The target is Arabidopsis thaliana vacuolar protein sorting-associated protein 28 homolog 1 (VPS28-1): MEVKLWNDKREREMYENFAELYAIIKATEKLEKAYIRDLISPSEYETECQKLIVHFKTLSASLKDMVPNIERFAETYKMDCSAAVYRLVTSGVPATVEHRAAASASTSSSASVVAECVQNFITSMDSLKLNMVAVDQVYPLLSDLSASLNKLSILPPDFEGKIKMKEWLLRLSKMGASDELTEQQARQLHFDLESSYNSFMAALPNAGN

The starting antibody Fv, with its heavy (H:) and light (L:) chains each numbered sequentially: VH: QVQLVQSGAEVKKPGASVKVSCKASGYTFRRYGINWVRQAPGQGLEWMGWISAQQGWTDYAQKVQGRVTMTADTSTSTAYMDLRSLRSDDTAVYYCARDREFLPYYGMDVWGQGTTVTVSS VL: DIVMTQTPLSLSVTPGQPASISCKSSQSLLHSDGKTYLYWYLQKPGQPPQLLIYEVSNRFSGVPDRFSGSGSGTDFTLKISRVEAEDVGIYYCMQSIKLPLTFGQGTKVEIK

Backbone model:
């Protein structure tokens, strides 16, 4: 006998999103434990953890109305995934990135600023993947990113990410608030964000990699 | 106009089973959890368990674990509680109650009228 | 399981006078998310329970402002500034910091 769990396409998508949220939290817990136990290389860990974080942010945004608190979700389903909840919700970055941020802080007292920069990069790139392309959606994200990059003393004043984000903010300031980026502009912004993020990560000290 | 309407009173013998229904109306059933709470004559409230109408996931109180099954039918907007192997100390009024949110931590804002279950030999 | 203890268990109040009900939990109800998971319900005679106060101090929709909740950690209080005839019933505190959800024993409030 078939059990029907949903009545239409939207109900099916919501059911699948909940199942996937559960799976991502579990997968992240296993990945964190494998990293702590030296069963995975730091570079493999970082790549896979970043994929899980990006996917988690997309799912959690779509489920925010029903599950505003992921820790309570994990508690309800007895997931025993404290490392994953820390990684996905509290930290927002792979342990390898967090370690590099901490090393940066010991030299410049900027660990929280580095974490802020990473979070702003990821939020901006994720928002574009969610097709948030209206000026009044994009401008605040890039403004927050630009502000956080300017706080970070280990970056030179002419750091490419600072220059590119300032150029985009100027371009957006000449548009109407409800105007949307064209498809070409959105692709270019995504490329500039990824390029700037890669340069930003390369500029962080390699503490124990 | 948010409403939970429960099935009628039941009289059962020890060892039997009872299935109480809870029909929801006036809201999107799958977006809120359902708790079951019972109250023995002259006694306080005792939580029995919870079900996610969206996923069918459940959590049961230890005292009834193994004897209770909670289900939800989103096509009829109806939750069910099936309590098996009844004992005389299962005599109570059984309430269904909707969470304020999807998860069971935020209070129960809508309650059914209650279903009296009497277990006597 | 978290034990919830209410005092008094019974309270007889002259109309228009204040009433106060204490609820103590065996563990802190403060979650790492910064919220305190303590709730108050009123069960009027012949009726199911109804939500009065959520998260310590927030009045639920339609609840008169004569009802107020306070407290933190393990110690909580429900106050009725001026008891009215419609306030008669049994008051329960409830915790939801962890499952199973648990209630206090109830406090019966009467007019006399």
């Amino acid at each position: 006998m078939e059990v029907k769990l949903w009545n239409d396409k939207r109900e099916r998508e919501m059911y699948e999103n909940f199942a996937e949220l559960y799976a991502i939290i579990k997968a992240t817990e296993k990945l964190e434990k494998a990293y702590i136990r030296d069963l995975i290389s730091p570079s493999e860990y970082e790549t896979e953890c970043q994929k899980l974080i990006v996917h988690f942010k997309t799912l959690s945004a779509s489920l925010k109305d029903m599950v505003p608190n992921i820790e309570r979700f994990a508690e309800t389903y007895k997931m025993d995934c404290s490392a994953a909840v820390y990684r996905l919700v509290t930290s927002g970055v792979p342990a390898t990135v967090e370690h590099r941020a901490a090393a940066s802080a010991s030299t410049s007292s900027s660990a929280s600023v580095v974490a802020e920069c990473v979070q702003n990069f990821i939020t901006s790139m994720d928002s574009l993947k969610l097709n948030m392309v209206a000026v009044d959606q994009v401008y605040p994200l890039l403004s927050d990113l630009s502000a956080s990059l300017n706080k970070l003393s280990i970056l030179p004043p002419d750091f490419e990410g600072k220059i590119k984000m300032k150029e985009w903010l100027l371009r957006l300031s000449k548009m109407g608030a409800s105007d949307e980026l064209t498809e070409q502009q959105a692709r270019q912004l995504h490329f500039d964000l990824e390029s700037s993020y890669n340069s930003f990560m390369a500029a962080l000290p390699n503490a124990g990699n | 106009q948010v409403q939970l309407v429960q099935s009628g009173a039941e009289v059962k013998k020890p060892g039997a089973s009872v299935k109480v229904s809870c029909k929801a109306s006036g809201y999107t059933f799958r977006r809120y959890g359902i708790n079951w709470v019972r109250q023995a004559p002259g006694q306080g409230l005792e939580w029995m368990g919870w079900i996610s109408a969206q996923q069918g996931w459940t959590d049961y109180a230890q005292k009834v674990q193994g004897r209770v099954t909670m289900t939800a039918d989103t096509s009829t907007s109806t939750a069910y509680m099936d309590l098996r192997s009844l004992r005389s100390d299962d005599t109570a009024v059984y309430y269904c109650a909707r969470d304020r949110e999807f998860l069971p931590y935020y209070g129960m804002d809508v309650w059914g009228q209650g279903t009296t279950v009497t277990v006597s030999s | 399981d978290i034990v919830m203890t209410q005092t008094p268990l019974s309270l007889s109040v002259t109309p228009g006078q204040p009433a106060s009900i204490s609820c103590k939990s065996s563990q802190s109800l403060l979650h790492s998310d910064g919220k305190t998971y303590l709730y108050w319900y009123l069960q009027k005679p012949g009726q199911p329970p109804q939500l009065l106060i959520y998260e310590v101090s927030n009045r639920f929709s339609g609840v008169p402002d004569r009802f107020s909740g306070s407290g933190s950690g393990t110690d909580f209080t429900l106050k009725i500034s001026r008891v009215e005839a419609e306030d008669v019933g049994i008051y329960y505190c409830m915790q939801s910091i962890k499952l199973p959800l648990t209630f206090g024993q109830g406090t019966k409030v009467e007019i006399k």

All structures and binding changes described here are computational predictions, not measurements.

## H:Glu101His

What happens when histidine replaces the glutamate in CDR-H3? H:Glu101His is predicted to be harmful relative to the starting design. The glutamate only grazes the target's Asp65, and the histidine variant cannot be placed reliably, so contacts do not explain the loss.

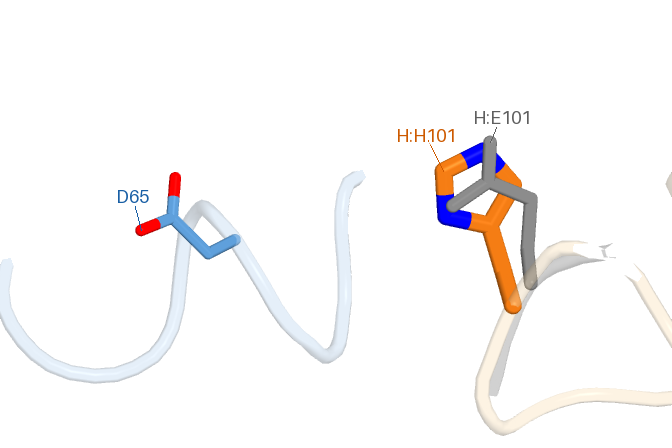
H:Glu101His beside target Asp65, with the old side chain in gray, the new one in orange and the target in blue. In every panel, a dashed line is a polar contact in that particular model; the text counts only contacts that most of the models share.

## L:His31Trp

How does tryptophan fare in CDR-L1? The prediction for L:His31Trp is harmful, leaving the start as the running best. The histidine rests against target Glu71, Arg72 and Glu75 and hydrogen-bonds to Arg72 and Glu75. The variant's binding position is uncertain, but a bulky indole may fit poorly among these charged helix residues.

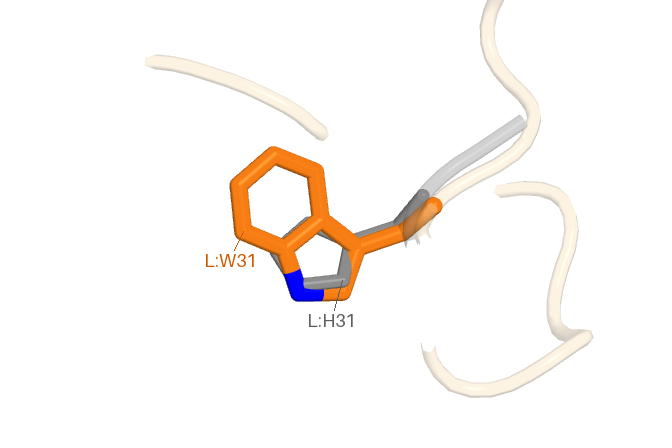
L:His31Trp, with the old binder overlaid on the new pose and no target residue near enough to draw.

## H:Glu101Asn

What about asparagine at H:101? H:Glu101Asn is predicted to be helpful and becomes the running best. Where glutamate hardly reached the target, asparagine hydrogen-bonds to the backbone of Asp65 and lies against Met66, although H:Tyr105 loses its bond to the target's Thr76 backbone. Histidine also removed the negative charge, so the benefit probably depends on the short amide's fit.

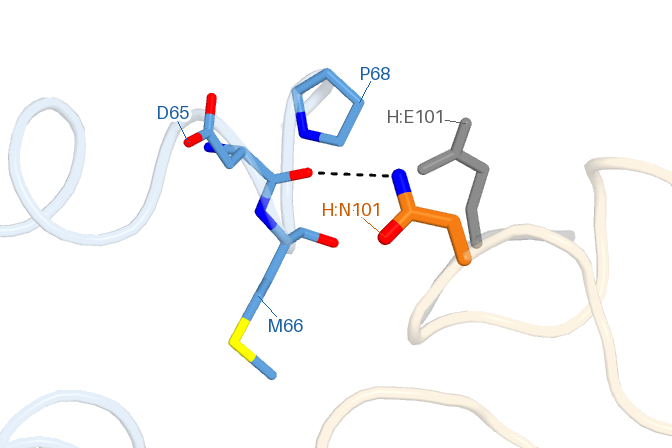
H:Glu101Asn with target Asp65, Met66 and Pro68.

## H:Gln54Phe

Does an aromatic ring at H:54 in CDR-H2 make a difference? H:Gln54Phe is predicted to be harmless, about level with the running best, and is not kept. The ring retains glutamine's contacts with target Met14 and Phe18 and adds Tyr15. Neighboring H:Gln55 shifts from target Tyr15 and Phe18 to Tyr77, one of several exchanges that may cancel out.

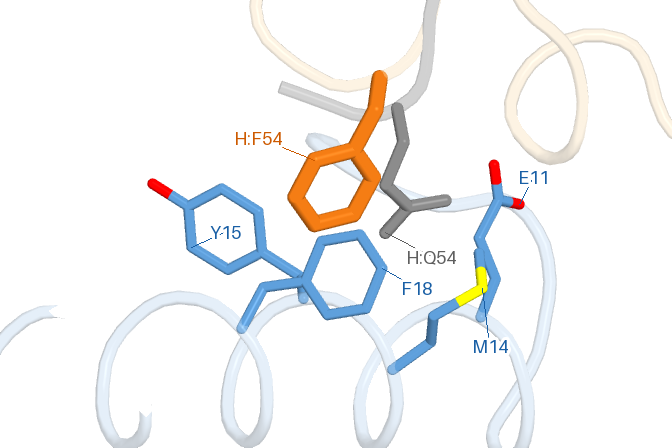
H:Gln54Phe with target Glu11, Met14, Tyr15 and Phe18.

## L:His31Thr

How does a smaller residue do at L:31? L:His31Thr is predicted to be very harmful and is set aside. In the running best, histidine touches target Glu71 and Arg72 and hydrogen-bonds to Glu75. Threonine yields no dependable complex and may be too short to do the same. With tryptophan also worse, the site seems to prefer histidine's size and polarity.

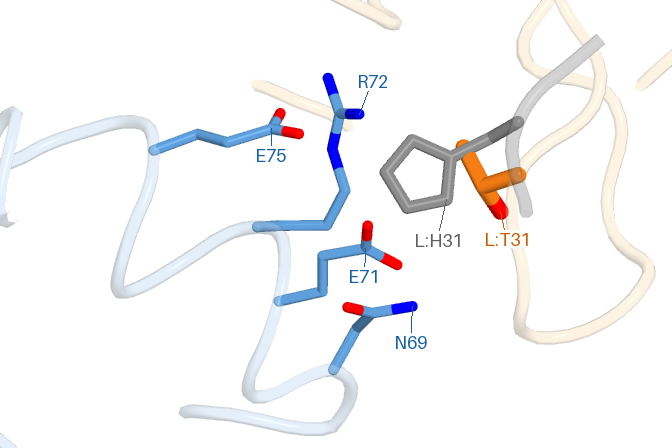
L:His31Thr with target Asn69, Glu71, Arg72 and Glu75.

## H:Gln54Leu

What does leucine do at H:54? Predicted to be very helpful, H:Gln54Leu joins H:Asn101 in the running best. Leucine meets target Met14 and Phe18, as glutamine did, and also Tyr15. Elsewhere, L:His31 lets go of target Glu71 and Glu75.

A nonpolar side chain suits the greasy helix face opposite H:54. Yet phenylalanine reached the same residues without a gain, so leucine's smaller, branched shape may be what counts.

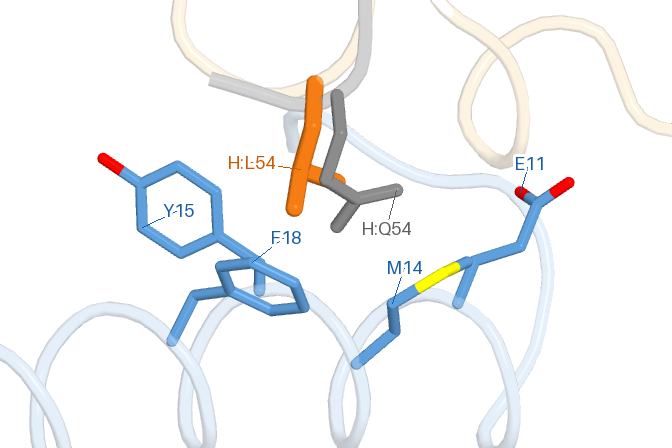
H:Gln54Leu with target Glu11, Met14, Tyr15 and Phe18.

## H:Tyr106Trp

What follows from enlarging the ring at H:106 in CDR-H3? H:Tyr106Trp is predicted to be strongly harmful, so tyrosine stays. It sits against Pro68 in a target loop, a common pairing of aromatic ring and proline. The variant has no trustworthy pose, perhaps because there is too little room for tryptophan.

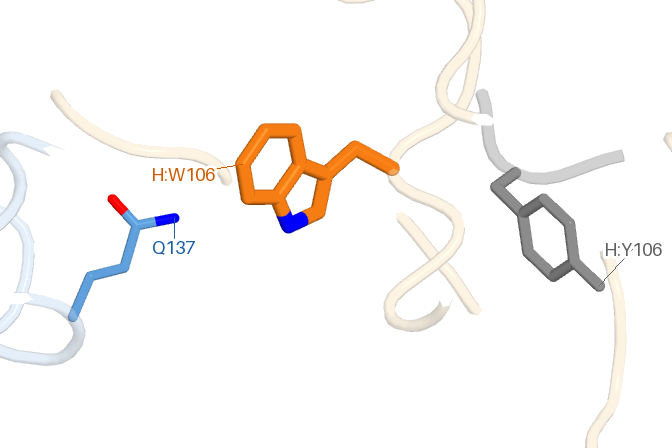
H:Tyr106Trp with target Gln137, the old binder overlaid on the new pose.

## H:Arg31Val and H:Trp50Asn

What if CDR-H1 and CDR-H2 change together? The combination of H:Arg31Val and H:Trp50Asn is predicted to be very harmful, and neither is kept. The arginine hydrogen-bonds to the target's Asp65 backbone and touches Met66, while the tryptophan covers Thr76. Shorter replacements plausibly fail to reach, but the new complex is uncertain and neither mutation can be blamed alone.

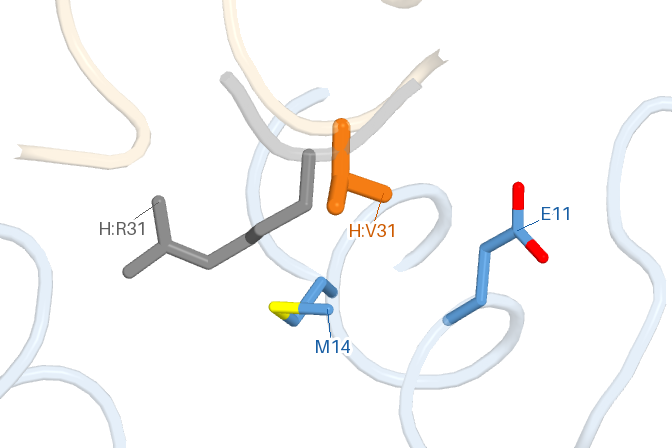
H:Arg31Val with target Glu11 and Met14, the old binder overlaid on the new pose.

## L:Ser96Asn

How does asparagine compare with serine in CDR-L3? L:Ser96Asn is predicted to be highly harmful and is dropped. Serine hydrogen-bonds to target Arg72 through its own backbone, which asparagine could in principle do too. The variant nevertheless lacks a convincing binding position, so a small side chain may be needed to hold the loop in place.

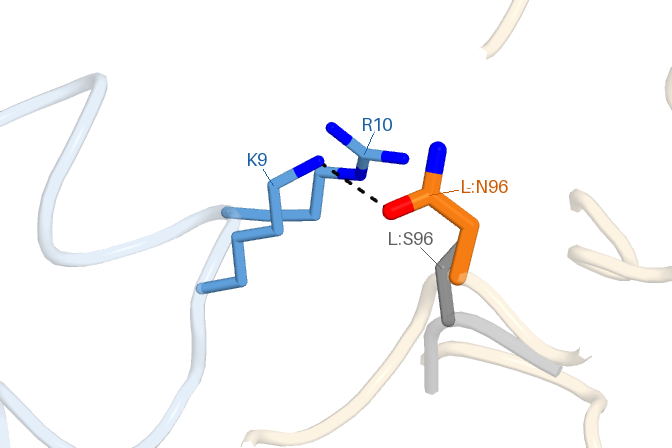
L:Ser96Asn with target Lys9 and Arg10, the old binder overlaid on the new pose.

## H:Tyr105His

What is the effect of a smaller ring at H:105 in CDR-H3? The prediction for H:Tyr105His is very harmful, and the running best stands. Tyrosine lies along target Arg72 and Thr76 and hydrogen-bonds to the latter. Histidine probably lacks the reach and surface to do both jobs, though there is no reliable pose to confirm this.

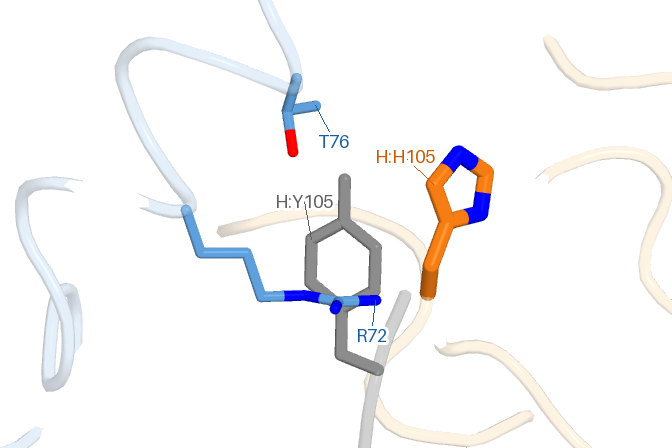
H:Tyr105His with target Arg72 and Thr76.

## H:Gln55Glu and H:Trp57Tyr

What comes of changing two nearby CDR-H2 residues? Together, H:Gln55Glu and H:Trp57Tyr are predicted to be helpful, and both enter the running best. Glutamate keeps glutamine's contact with target Tyr15 and adds packing and a hydrogen bond with Tyr77. The new tyrosine leans on target Tyr77 as tryptophan did, but gives up a bond to the Thr76 backbone. A carboxylate is a good partner for a tyrosine hydroxyl, which could contribute, but neither mutation is tested alone.

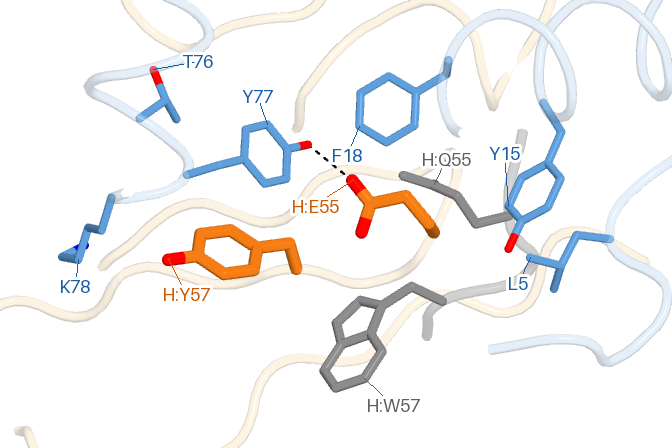
H:Gln55Glu and H:Trp57Tyr with target residues including Tyr15, Thr76 and Tyr77.

## H:Arg30Tyr and H:Leu54Tyr

How do tyrosines fare at H:30 in CDR-H1 and H:54 in CDR-H2? Pairing H:Arg30Tyr with H:Leu54Tyr is predicted to be very harmful, so both are discarded. Arginine forms a salt bridge with target Glu11, touches Trp6 and hydrogen-bonds to the Leu5 backbone. Its replacement simply rests on Glu11 and Met14. At H:54, tyrosine keeps leucine's contacts with target Tyr15 and Phe18, adds Met14 and bonds to Tyr15 through its own backbone.

Meanwhile, H:Arg31 loses its bond to the target's Asp65 backbone and ends up near the like-charged Arg10. These costs may outweigh the new contacts, though each mutation's share is unknown.

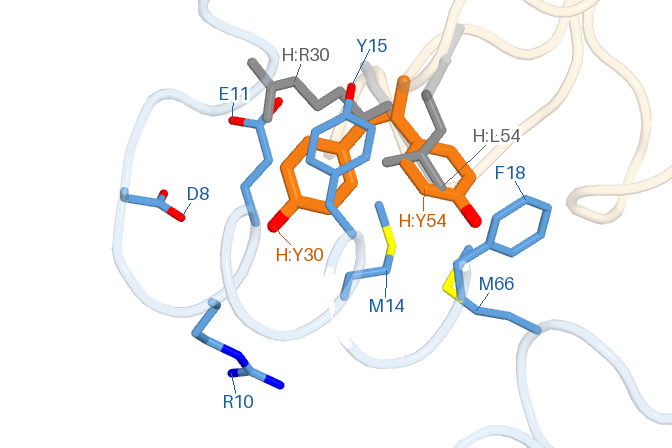
H:Arg30Tyr and H:Leu54Tyr with target residues including Arg10, Glu11, Met14, Tyr15 and Phe18.

## H:Phe102Tyr

Does an added hydroxyl matter at H:102 in CDR-H3? H:Phe102Tyr is predicted to be harmful, and phenylalanine remains. The original ring nestles among target Phe18, Met66 and Tyr77, whereas tyrosine loses Tyr77. H:Thr28 and L:His31 gain hydrogen bonds elsewhere, but these apparently do not make up for placing a polar group in a hydrophobic patch.

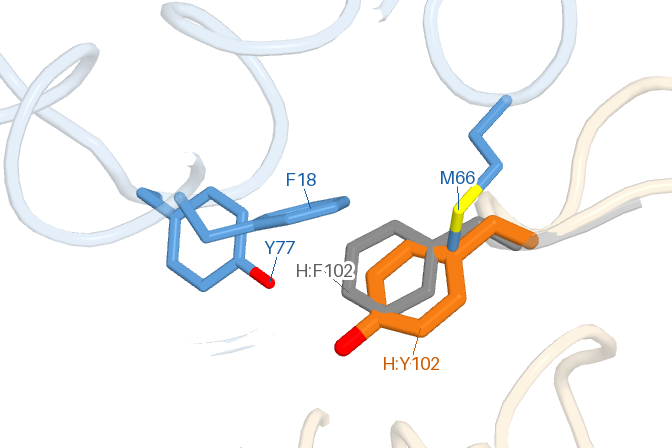
H:Phe102Tyr with target Phe18, Met66 and Tyr77.

## H:Arg30Leu

What happens when H:30 alone changes, to leucine? H:Arg30Leu is predicted to be harmless, with no clear gain, so the running best keeps arginine. Leucine still touches target Glu11 but gives up the salt bridge and the contacts with Leu5 and Trp6. Those interactions seem dispensable, which suggests their loss alone does not explain the double-tyrosine result.

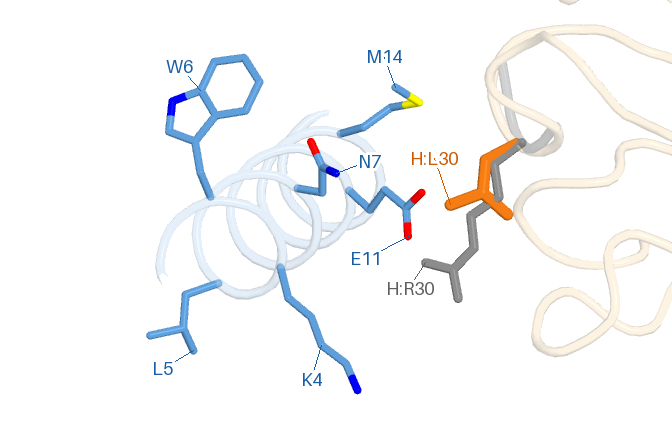
H:Arg30Leu with target residues including Leu5, Trp6 and Glu11.

## The resulting design

The best variant overall carries H:Gln54Leu, H:Gln55Glu, H:Trp57Tyr and H:Glu101Asn. It has a confidently modelled interface and is predicted to bind far better than the start.

Its sequence: VH: QVQLVQSGAEVKKPGASVKVSCKASGYTFRRYGINWVRQAPGQGLEWMGWISALEGYTDYAQKVQGRVTMTADTSTSTAYMDLRSLRSDDTAVYYCARDRNFLPYYGMDVWGQGTTVTVSS VL: DIVMTQTPLSLSVTPGQPASISCKSSQSLLHSDGKTYLYWYLQKPGQPPQLLIYEVSNRFSGVPDRFSGSGSGTDFTLKISRVEAEDVGIYYCMQSIKLPLTFGQGTKVEIK

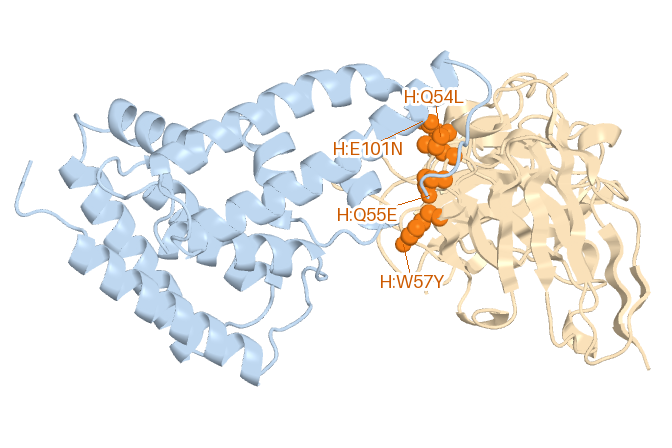
The whole final complex, with the target in pale blue, the binder in pale orange and side chains that differ from the start as orange spheres.

## What VPS28-1 wants from a binder

The predictions favor well-fitted nonpolar side chains on the target's hydrophobic surface: leucine at H:54 against Tyr15 and Phe18, and phenylalanine at H:102 against Phe18, Met66 and Tyr77. Around these, they favor a short amide at H:101 for the target's Asp65 backbone, and H:Glu55 together with H:Tyr57 at its Tyr77.

They also favor keeping H:Tyr105, L:His31 and the small L:Ser96 around target Arg72, H:Tyr106 on target Pro68, and the pair H:Arg31 and H:Trp50. H:30 is more forgiving, accepting arginine or leucine.

The changes to avoid, by these predictions, are a hydroxyl at H:102, a smaller ring at H:105, extra bulk at H:106 or L:96, tryptophan or threonine at L:31, histidine at H:101, and tyrosines at H:30 and H:54 together. On this surface, a side chain's fit appears to matter more than how many residues it touches.